Researcher: The target is the Activator of Hsp90 ATPase homologue 1/2-like C-terminal domain-containing protein from Hymenobacteraceae.

Target sequence: MASYQDFVISQEINAPVEKVWHAWTQAENLKQWWSPAGFDLQVKEFNPTPNGTFLYGMSAEGMPTMWGKCTYQKVEAPNRLEYIDAFTDEEGNLQAAPFSEAWPVEMYNVVTLQEQNGKTLLTLTGKPINATPQEEQTYFEGHAAMHQSYSGIFNQLEEFLK

Starting minibinder: MSKKEKRRAKIKELKKNLKKALETIEKIEERNKGGGMSEEDANKLKFLKMYADYAKKNIEYLESQD

Folding the sequences together gives this model.
Amino acid sequence: MASYQDFVISQEINAPVEKVWHAWTQAENLKQWWSPAGFDLQVKEFNPTPNGTFLYGMSAEGMPTMWGKCTYQKVEAPNRLEYIDAFTDEEGNLQAAPFSEAWPVEMYNVVTLQEQNGKTLLTLTGKPINATPQEEQTYFEGHAAMHQSYSGIFNQLEEFLK
Amino acid sequence: MSKKEKRRAKIKELKKNLKKALETIEKIEERNKGGGMSEEDANKLKFLKMYADYAKKNIEYLESQD
């Protein structure tokens, strides 16, 4: 069986690591930058600690709210977050992504932050977990679109931190 | 609610959402006929089209289960 590469994006953020860390780990900050442009973020639950949850909804005109949940696996301030990001209903129960039959329901994401000369190198990697072979392939084929989307979101993070 | 009643409720919801998504796609495309689409509208349009395709396929599948 072929194994797919993980998704990877790195971006330098013109801010010190402690500010970037706080932007990721405070709900009031996430609301300012974490959703794609044109979407509003609701936060129903936010506990950025191991086994804690972040239950969120993303809304835009003409669509039902897309609910999701992060379940934190590691929170190692100020340098590392690991979490399972999943599509859910409003109560946090797992359900299929509301835009693709074969998109994985659960993704394991790792965010690392390394400060260099007063700026922060942010790296996010992602992979599907508990996924069918078709879901793994669909996720892999989506890497370029994901990279473009995350690049836009991380540009919003940099703007928020200015 | 029975399985059949739950399936029919889901179909109704999907049809309502699909109609709204299609109307919103038309609205966004119309307001951008002159070009220069913002990143916000481009993102909305992308996700609306993905959702509409999903909803249409899901409706077809669920209706086939009757």

Structures and effects here are all computed expectations from a prediction model, not measurements, and real binding may differ.

The first round makes two edits in the binder's helix 2, E40H and N43M. How does the pair compare with the start?

Modeller: The pair is predicted to weaken binding, so the starting design remains the incumbent. Binder H40 still rests against A37 and G38 in a target loop, just as E40 does. The clearer change is at 43. N43 hydrogen-bonds to the backbone of target A37, while M43 has only marginal contact with P36 and A37. Methionine's nonpolar side chain cannot replace that bond, which may account for part of the loss, though the two edits are not separated.

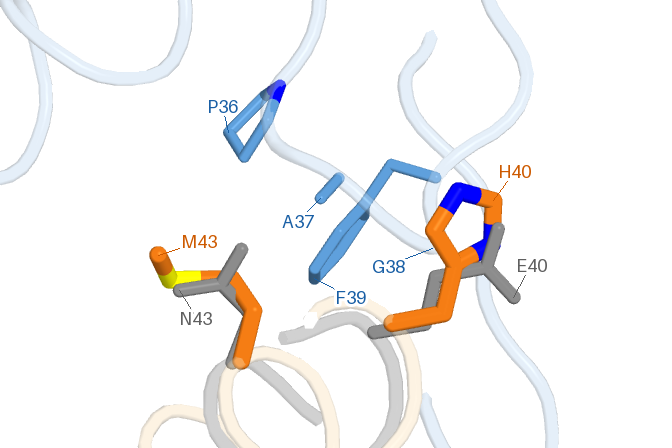
Binder edits E40H and N43M beside target residues P36, A37, G38 and F39, with old side chains gray, new ones orange and the target blue. In every panel, a dashed line is a polar contact in that particular model; a bond that most other predictions lack is treated as absent in the text.

Researcher: The next round has one edit in helix 2, L48H, trading an aliphatic side chain for a polar ring. What is expected?

Modeller: L48H is expected to hurt, and the incumbent stays. Both L48 and H48 lie against G62 and M63 in a target loop, and H48 adds a hydrogen bond to the backbone of E61. Elsewhere, though, binder R31 loses its salt bridge with target E61, and T24 loses its contacts with E61 and G62. The likely reading is that the new hydrogen bond does not repay the lost charge pairing.

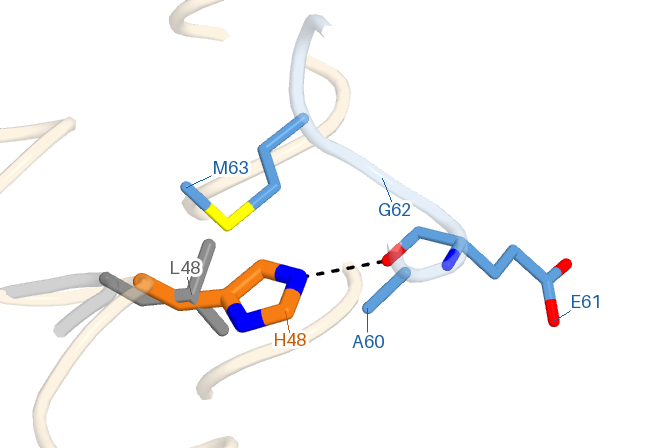
Binder edit L48H near target residues A60, E61, G62 and M63.

Researcher: Now two more helix 2 edits together, E40L and F47Y. The second adds only a hydroxyl to an aromatic ring. Does the pair help?

Modeller: It scores below the incumbent in the predictions and is not kept. L40 holds the same contacts with target A37 and G38 as E40. F47 sits against F39 and M63 of the target; Y47 keeps F39, swaps M63 for P36, and gains a hydrogen bond to S149 on a target helix. Around them, binder E39 loses A37 and K44 loses some of its contact with E61. Tyrosine's more polar ring may suit the greasy M63 less well, but E40L could also be responsible.

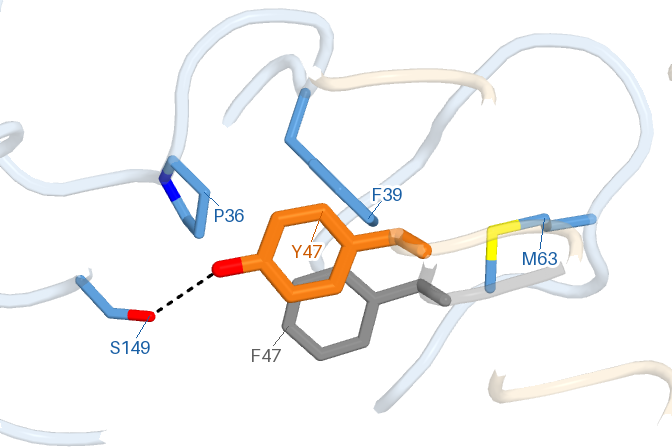
Binder edit F47Y with target residues P36, F39, M63 and S149.

Researcher: Position 47 comes up again, this time alone: F47H. How does histidine do there?

Modeller: F47H brings a predicted loss, so F47 stays. The listed contacts are the same before and after, F39 and M63 of the target, so contact alone does not explain the result. Histidine is more polar than phenylalanine, and that may make it a poorer partner for two hydrophobic residues.

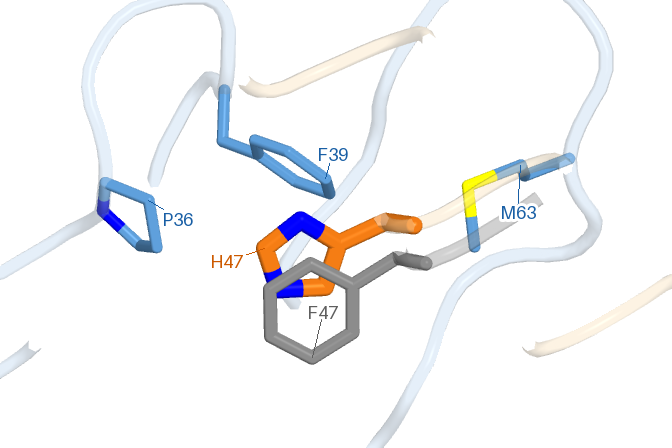
Binder edit F47H near target residues P36, F39 and M63.

Researcher: The next round touches both helices, with N17Y on helix 1 and M50L on helix 2. What happens?

Modeller: Together they are predicted to diminish binding, and the incumbent is unchanged. Y17 touches target M63 as well as the P64 that N17 already reaches, so that side gains contact. L50, however, makes only a slight contact with F99, where M50 rests more fully. Binder K44 also loses its salt bridge with target E61. The contacts do not show which edit carries the cost.

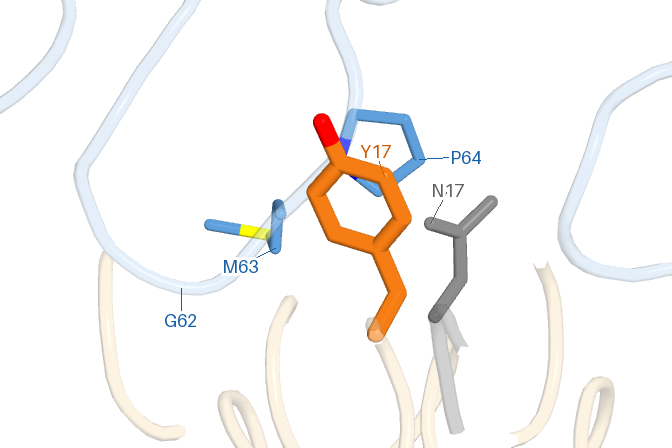
Binder edit N17Y beside target residues G62, M63 and P64.

Researcher: Now N43H, a single edit at the position that earlier carried methionine. Is histidine a workable substitute?

Modeller: The prediction is a large loss, and N43 stays. H43 keeps the hydrogen bond to the backbone of target A37 and even adds contact with that residue. Binder Y51 gains M63, while E39 loses A37. Nothing in that list accounts for so big a drop. Histidine is bulkier than asparagine, so crowding is possible, but that is a guess.

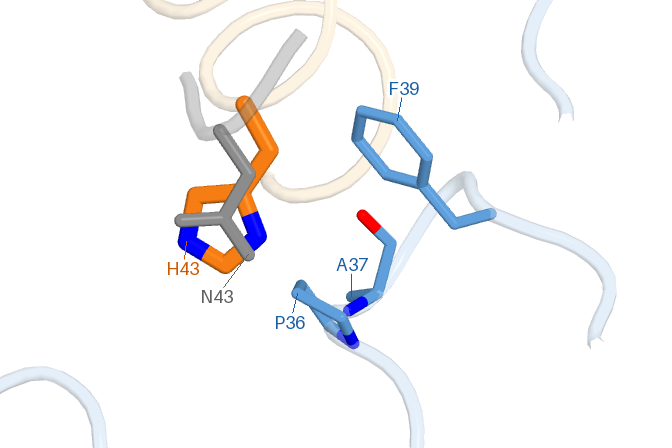
Binder edit N43H next to target residues P36, A37 and F39.

Researcher: The following round combines R31Y on helix 1 with Y54F on helix 2. Where does it land?

Modeller: It is expected to hurt, so neither edit is carried forward. R31 forms a salt bridge with target E61; Y31 has no steady contact with the target at all. F54 keeps Y54's contacts with P98 and F99 and adds E101. Binder K44 loses its salt bridge with E61 too. Tyrosine lacks arginine's positive charge, a plausible source of the loss, though Y54F is not cleared by this round.

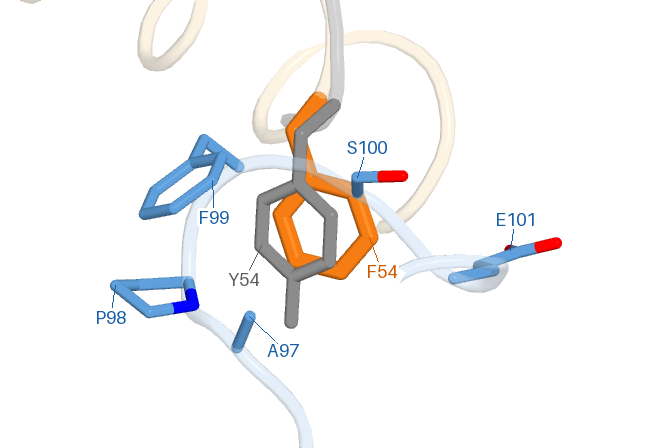
Binder edit Y54F with target residues A97, P98, F99, S100 and E101.

Researcher: Next come E39F and L48I, both on helix 2. One swaps a charge for an aromatic ring, the other reshapes an aliphatic side chain. What is the result?

Modeller: The pair is predicted to weaken binding, and the incumbent holds. F39 rests against target A37 as E39 does. I48 keeps M63 but gives up G62. That lost contact may contribute, yet it is a small change, and the contacts cannot divide the blame between the edits.

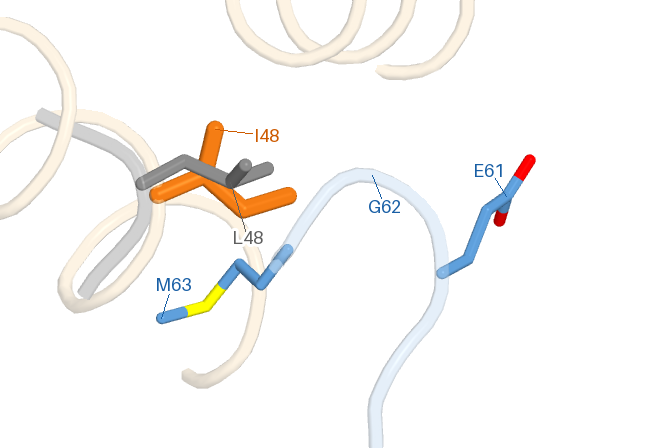
Binder edit L48I near target residues E61, G62 and M63.

Researcher: This round pairs N17F on helix 1 with K44R on helix 2. Position 17 gets an aromatic ring again, and 44 keeps its positive charge. How do they fare?

Modeller: They are predicted to boost binding, and the design with N17F and K44R becomes the incumbent. N17 touches only P64 of the target; F17 reaches P64, M66, P98 and F99. R44 gives up K44's salt bridge with E61 and instead hydrogen-bonds to the backbone of G38. The binder also shifts in its predicted pose, so K10 now meets E101 and L14 meets F99, while M50 loses F99 and Y51 loses P64. A large hydrophobic ring among hydrophobic target residues probably helps, but the round does not isolate it from K44R.

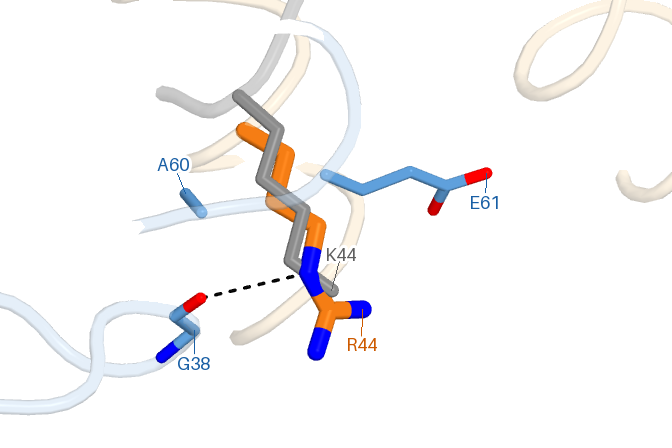
Binder edit K44R beside target residues G38, A60 and E61.

Researcher: With that incumbent, the next edit is R31Q on helix 1, which removes a charge but stays polar. What does it do?

Modeller: It causes a large predicted loss, so R31 remains. R31's salt bridge with target E61 disappears, and Q31 finds no steady contact in its place. Further along helix 1, K10 loses E101, L14 loses F99 and F17 loses M66. Since this edit stands alone, the drop belongs to it, and the missing positive charge is the likeliest reason.

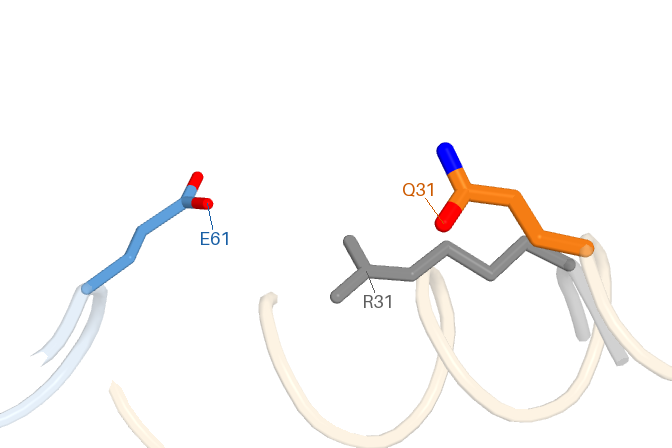
Binder edit R31Q near target residue E61.

Researcher: L48I returns, now with M50L, both on helix 2. Does the pair do better on the new incumbent?

Modeller: No, it scores below the incumbent in the predictions and is dropped. I48 retains both of L48's contacts, G62 and M63 of the target. M50 has only a slight contact with A145 on a target helix, and L50 has an equally slight one with F99. The one clear loss is binder F17's contact with M66. These contacts offer little explanation.

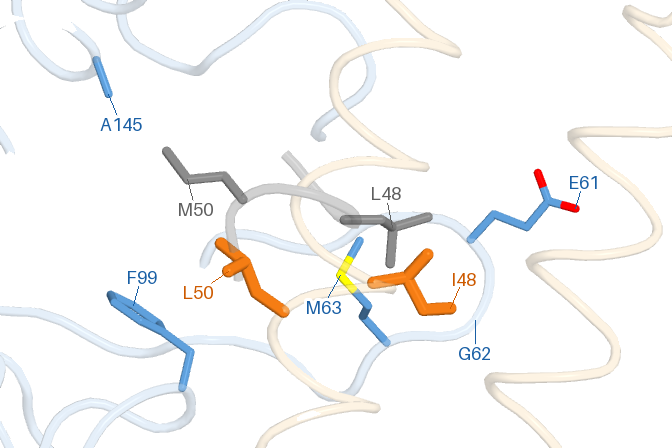
Binder edits L48I and M50L with target residues E61, G62, M63, F99 and A145.

Researcher: Next is E39D with A55L, again on helix 2. One shortens an acidic side chain and the other enlarges a small one. What follows?

Modeller: A predicted loss follows, and the incumbent is kept. D39 makes only a faint contact with target A37, where E39 rests more firmly. A55's backbone is hydrogen-bonded to the backbone of F99, and L55 has no steady contact. The pose shifts as well: K10 loses E101, L14 loses F99 and F17 loses P64, though F47 regains M63 and Y51 regains P64. Leucine's extra bulk may be what upsets the fit at 55, but the edits came together.

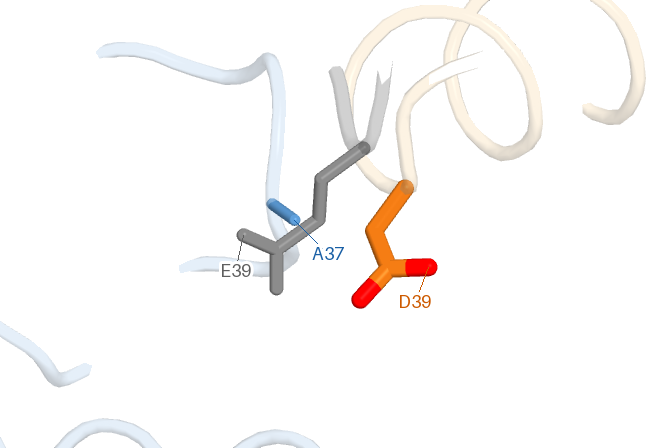
Binder edit E39D close to target residue A37.

Researcher: K46D is a single edit on helix 2 that reverses a charge. How much does it matter?

Modeller: Hardly at all: the predictions put it level with the incumbent, which stays as it is. Both K46 and D46 have just a slight contact with Q148 on a target helix. With so little contact and no charged partner there, the charge reversal probably has little to act on.

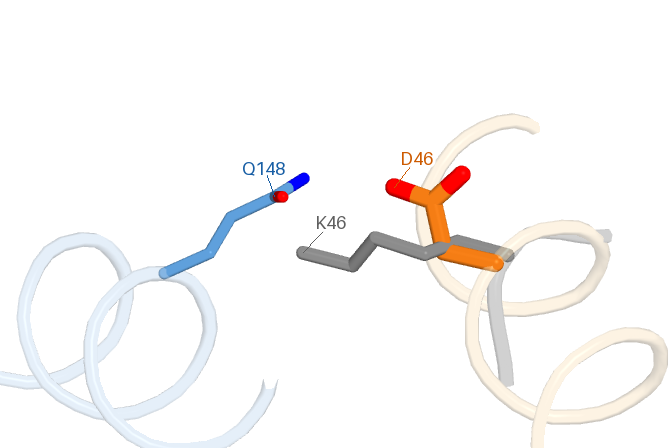
Binder edit K46D near target residue Q148.

Researcher: Now K10R on helix 1, a swap of one positive side chain for another. Is it neutral as well?

Modeller: Far from it; K10R is predicted to weaken binding by a large margin, and K10 stays. K10 rests against target E101, whereas R10 has no steady contact. The A55 backbone hydrogen bond with F99 also goes, along with N58's contact with E101 and F17's with M66. Because the charge is the same, charge alone cannot explain the drop, and the contacts do not reveal what does.

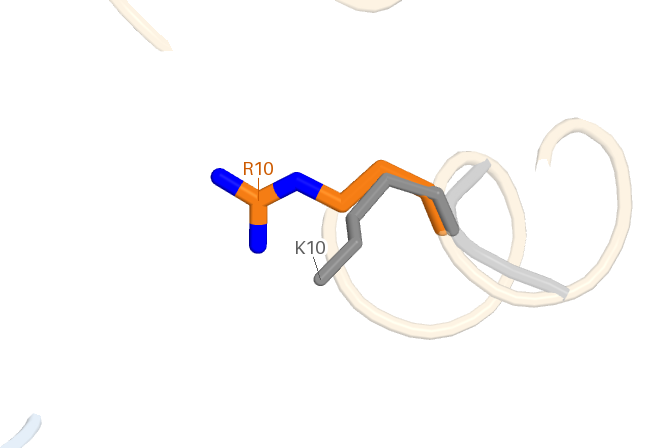
Binder edit K10R, with the old binder laid onto the new pose and no target residue close enough to be drawn.

Researcher: The next round edits the start of helix 2 twice, with E39P and E40R. What is the outcome?

Modeller: The pair is expected to hurt badly, so both glutamates stay. P39 keeps only a trace of E39's contact with target A37, and R40 retains G38 but loses A37. Farther off, the A55 backbone bond to F99 and N58's hydrogen bond to the backbone of E101 vanish, and F17 loses M66; Y54 gains S100. Weaker contact with A37 may contribute, but neither edit can be singled out.

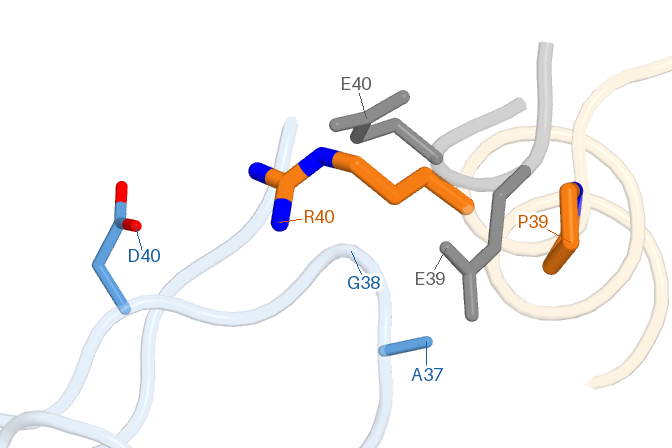
Binder edits E40R and E39P beside target residues A37, G38 and D40.

Researcher: E13R is a lone edit on helix 1, turning a negative side chain positive. How does it compare?

Modeller: It is predicted to strengthen binding, and E13R joins N17F and K44R in the incumbent. E13 has no steady contact with the target, while R13 forms a salt bridge with E101. The opposite charges offer a simple reason for the gain, and with no other edit in the round, the credit goes to E13R.

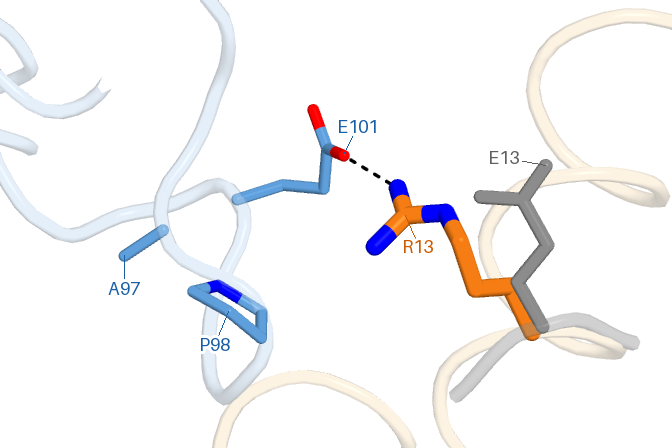
Binder edit E13R near target residues A97, P98 and E101.

Researcher: Which design stands as the overall best, and how far is it from the start?

Modeller: It is the one carrying E13R, N17F and K44R, predicted to be far better than the start, with a confidently modelled interface.

Best design: MSKKEKRRAKIKRLKKFLKKALETIEKIEERNKGGGMSEEDANRLKFLKMYADYAKKNIEYLESQD

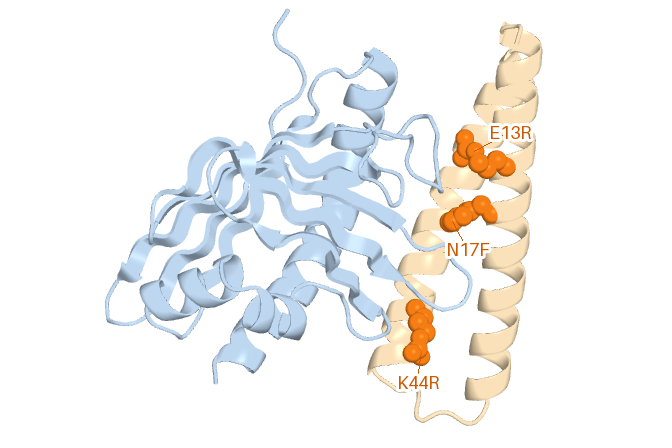
The whole final complex, with the target pale blue, the binder pale orange and the side chains that differ from the start as orange spheres.

Researcher: What does this target want from a binder, then?

Modeller: The predictions favor positive side chains on helix 1 facing the target's acidic loop residues. R31 should stay arginine to pair with E61: glutamine costs a lot, and tyrosine also loses, though in a pair. R13 pairs with E101, and K10 should stay lysine, since even arginine does badly.

Between those charges, position 17 seems to want a large hydrophobic ring against P64, M66, P98 and F99. Phenylalanine appears in a winning pair and tyrosine in a losing one, so that advice stays tentative, as does arginine at 44, which arrives with F17.

On helix 2, keep F47 for the hydrophobic patch around F39, because histidine loses alone and tyrosine loses in a pair. Keep L48 by G62 and M63; histidine loses alone, and isoleucine loses in both of its pairs. N43 should remain asparagine for the A37 backbone, as a hydrogen bond alone does not rescue histidine. E39 and E40 are best left in place near A37 and G38, though every replacement there was tested with a partner. The same doubt covers keeping M50, Y54 and the small A55. Position 46 looks free to vary, at least between lysine and aspartate.

What to avoid is removing the positive charge at 31, putting polar rings at 47 or 48, and assuming that a similar side chain, or an unchanged set of contacts, means an equal result.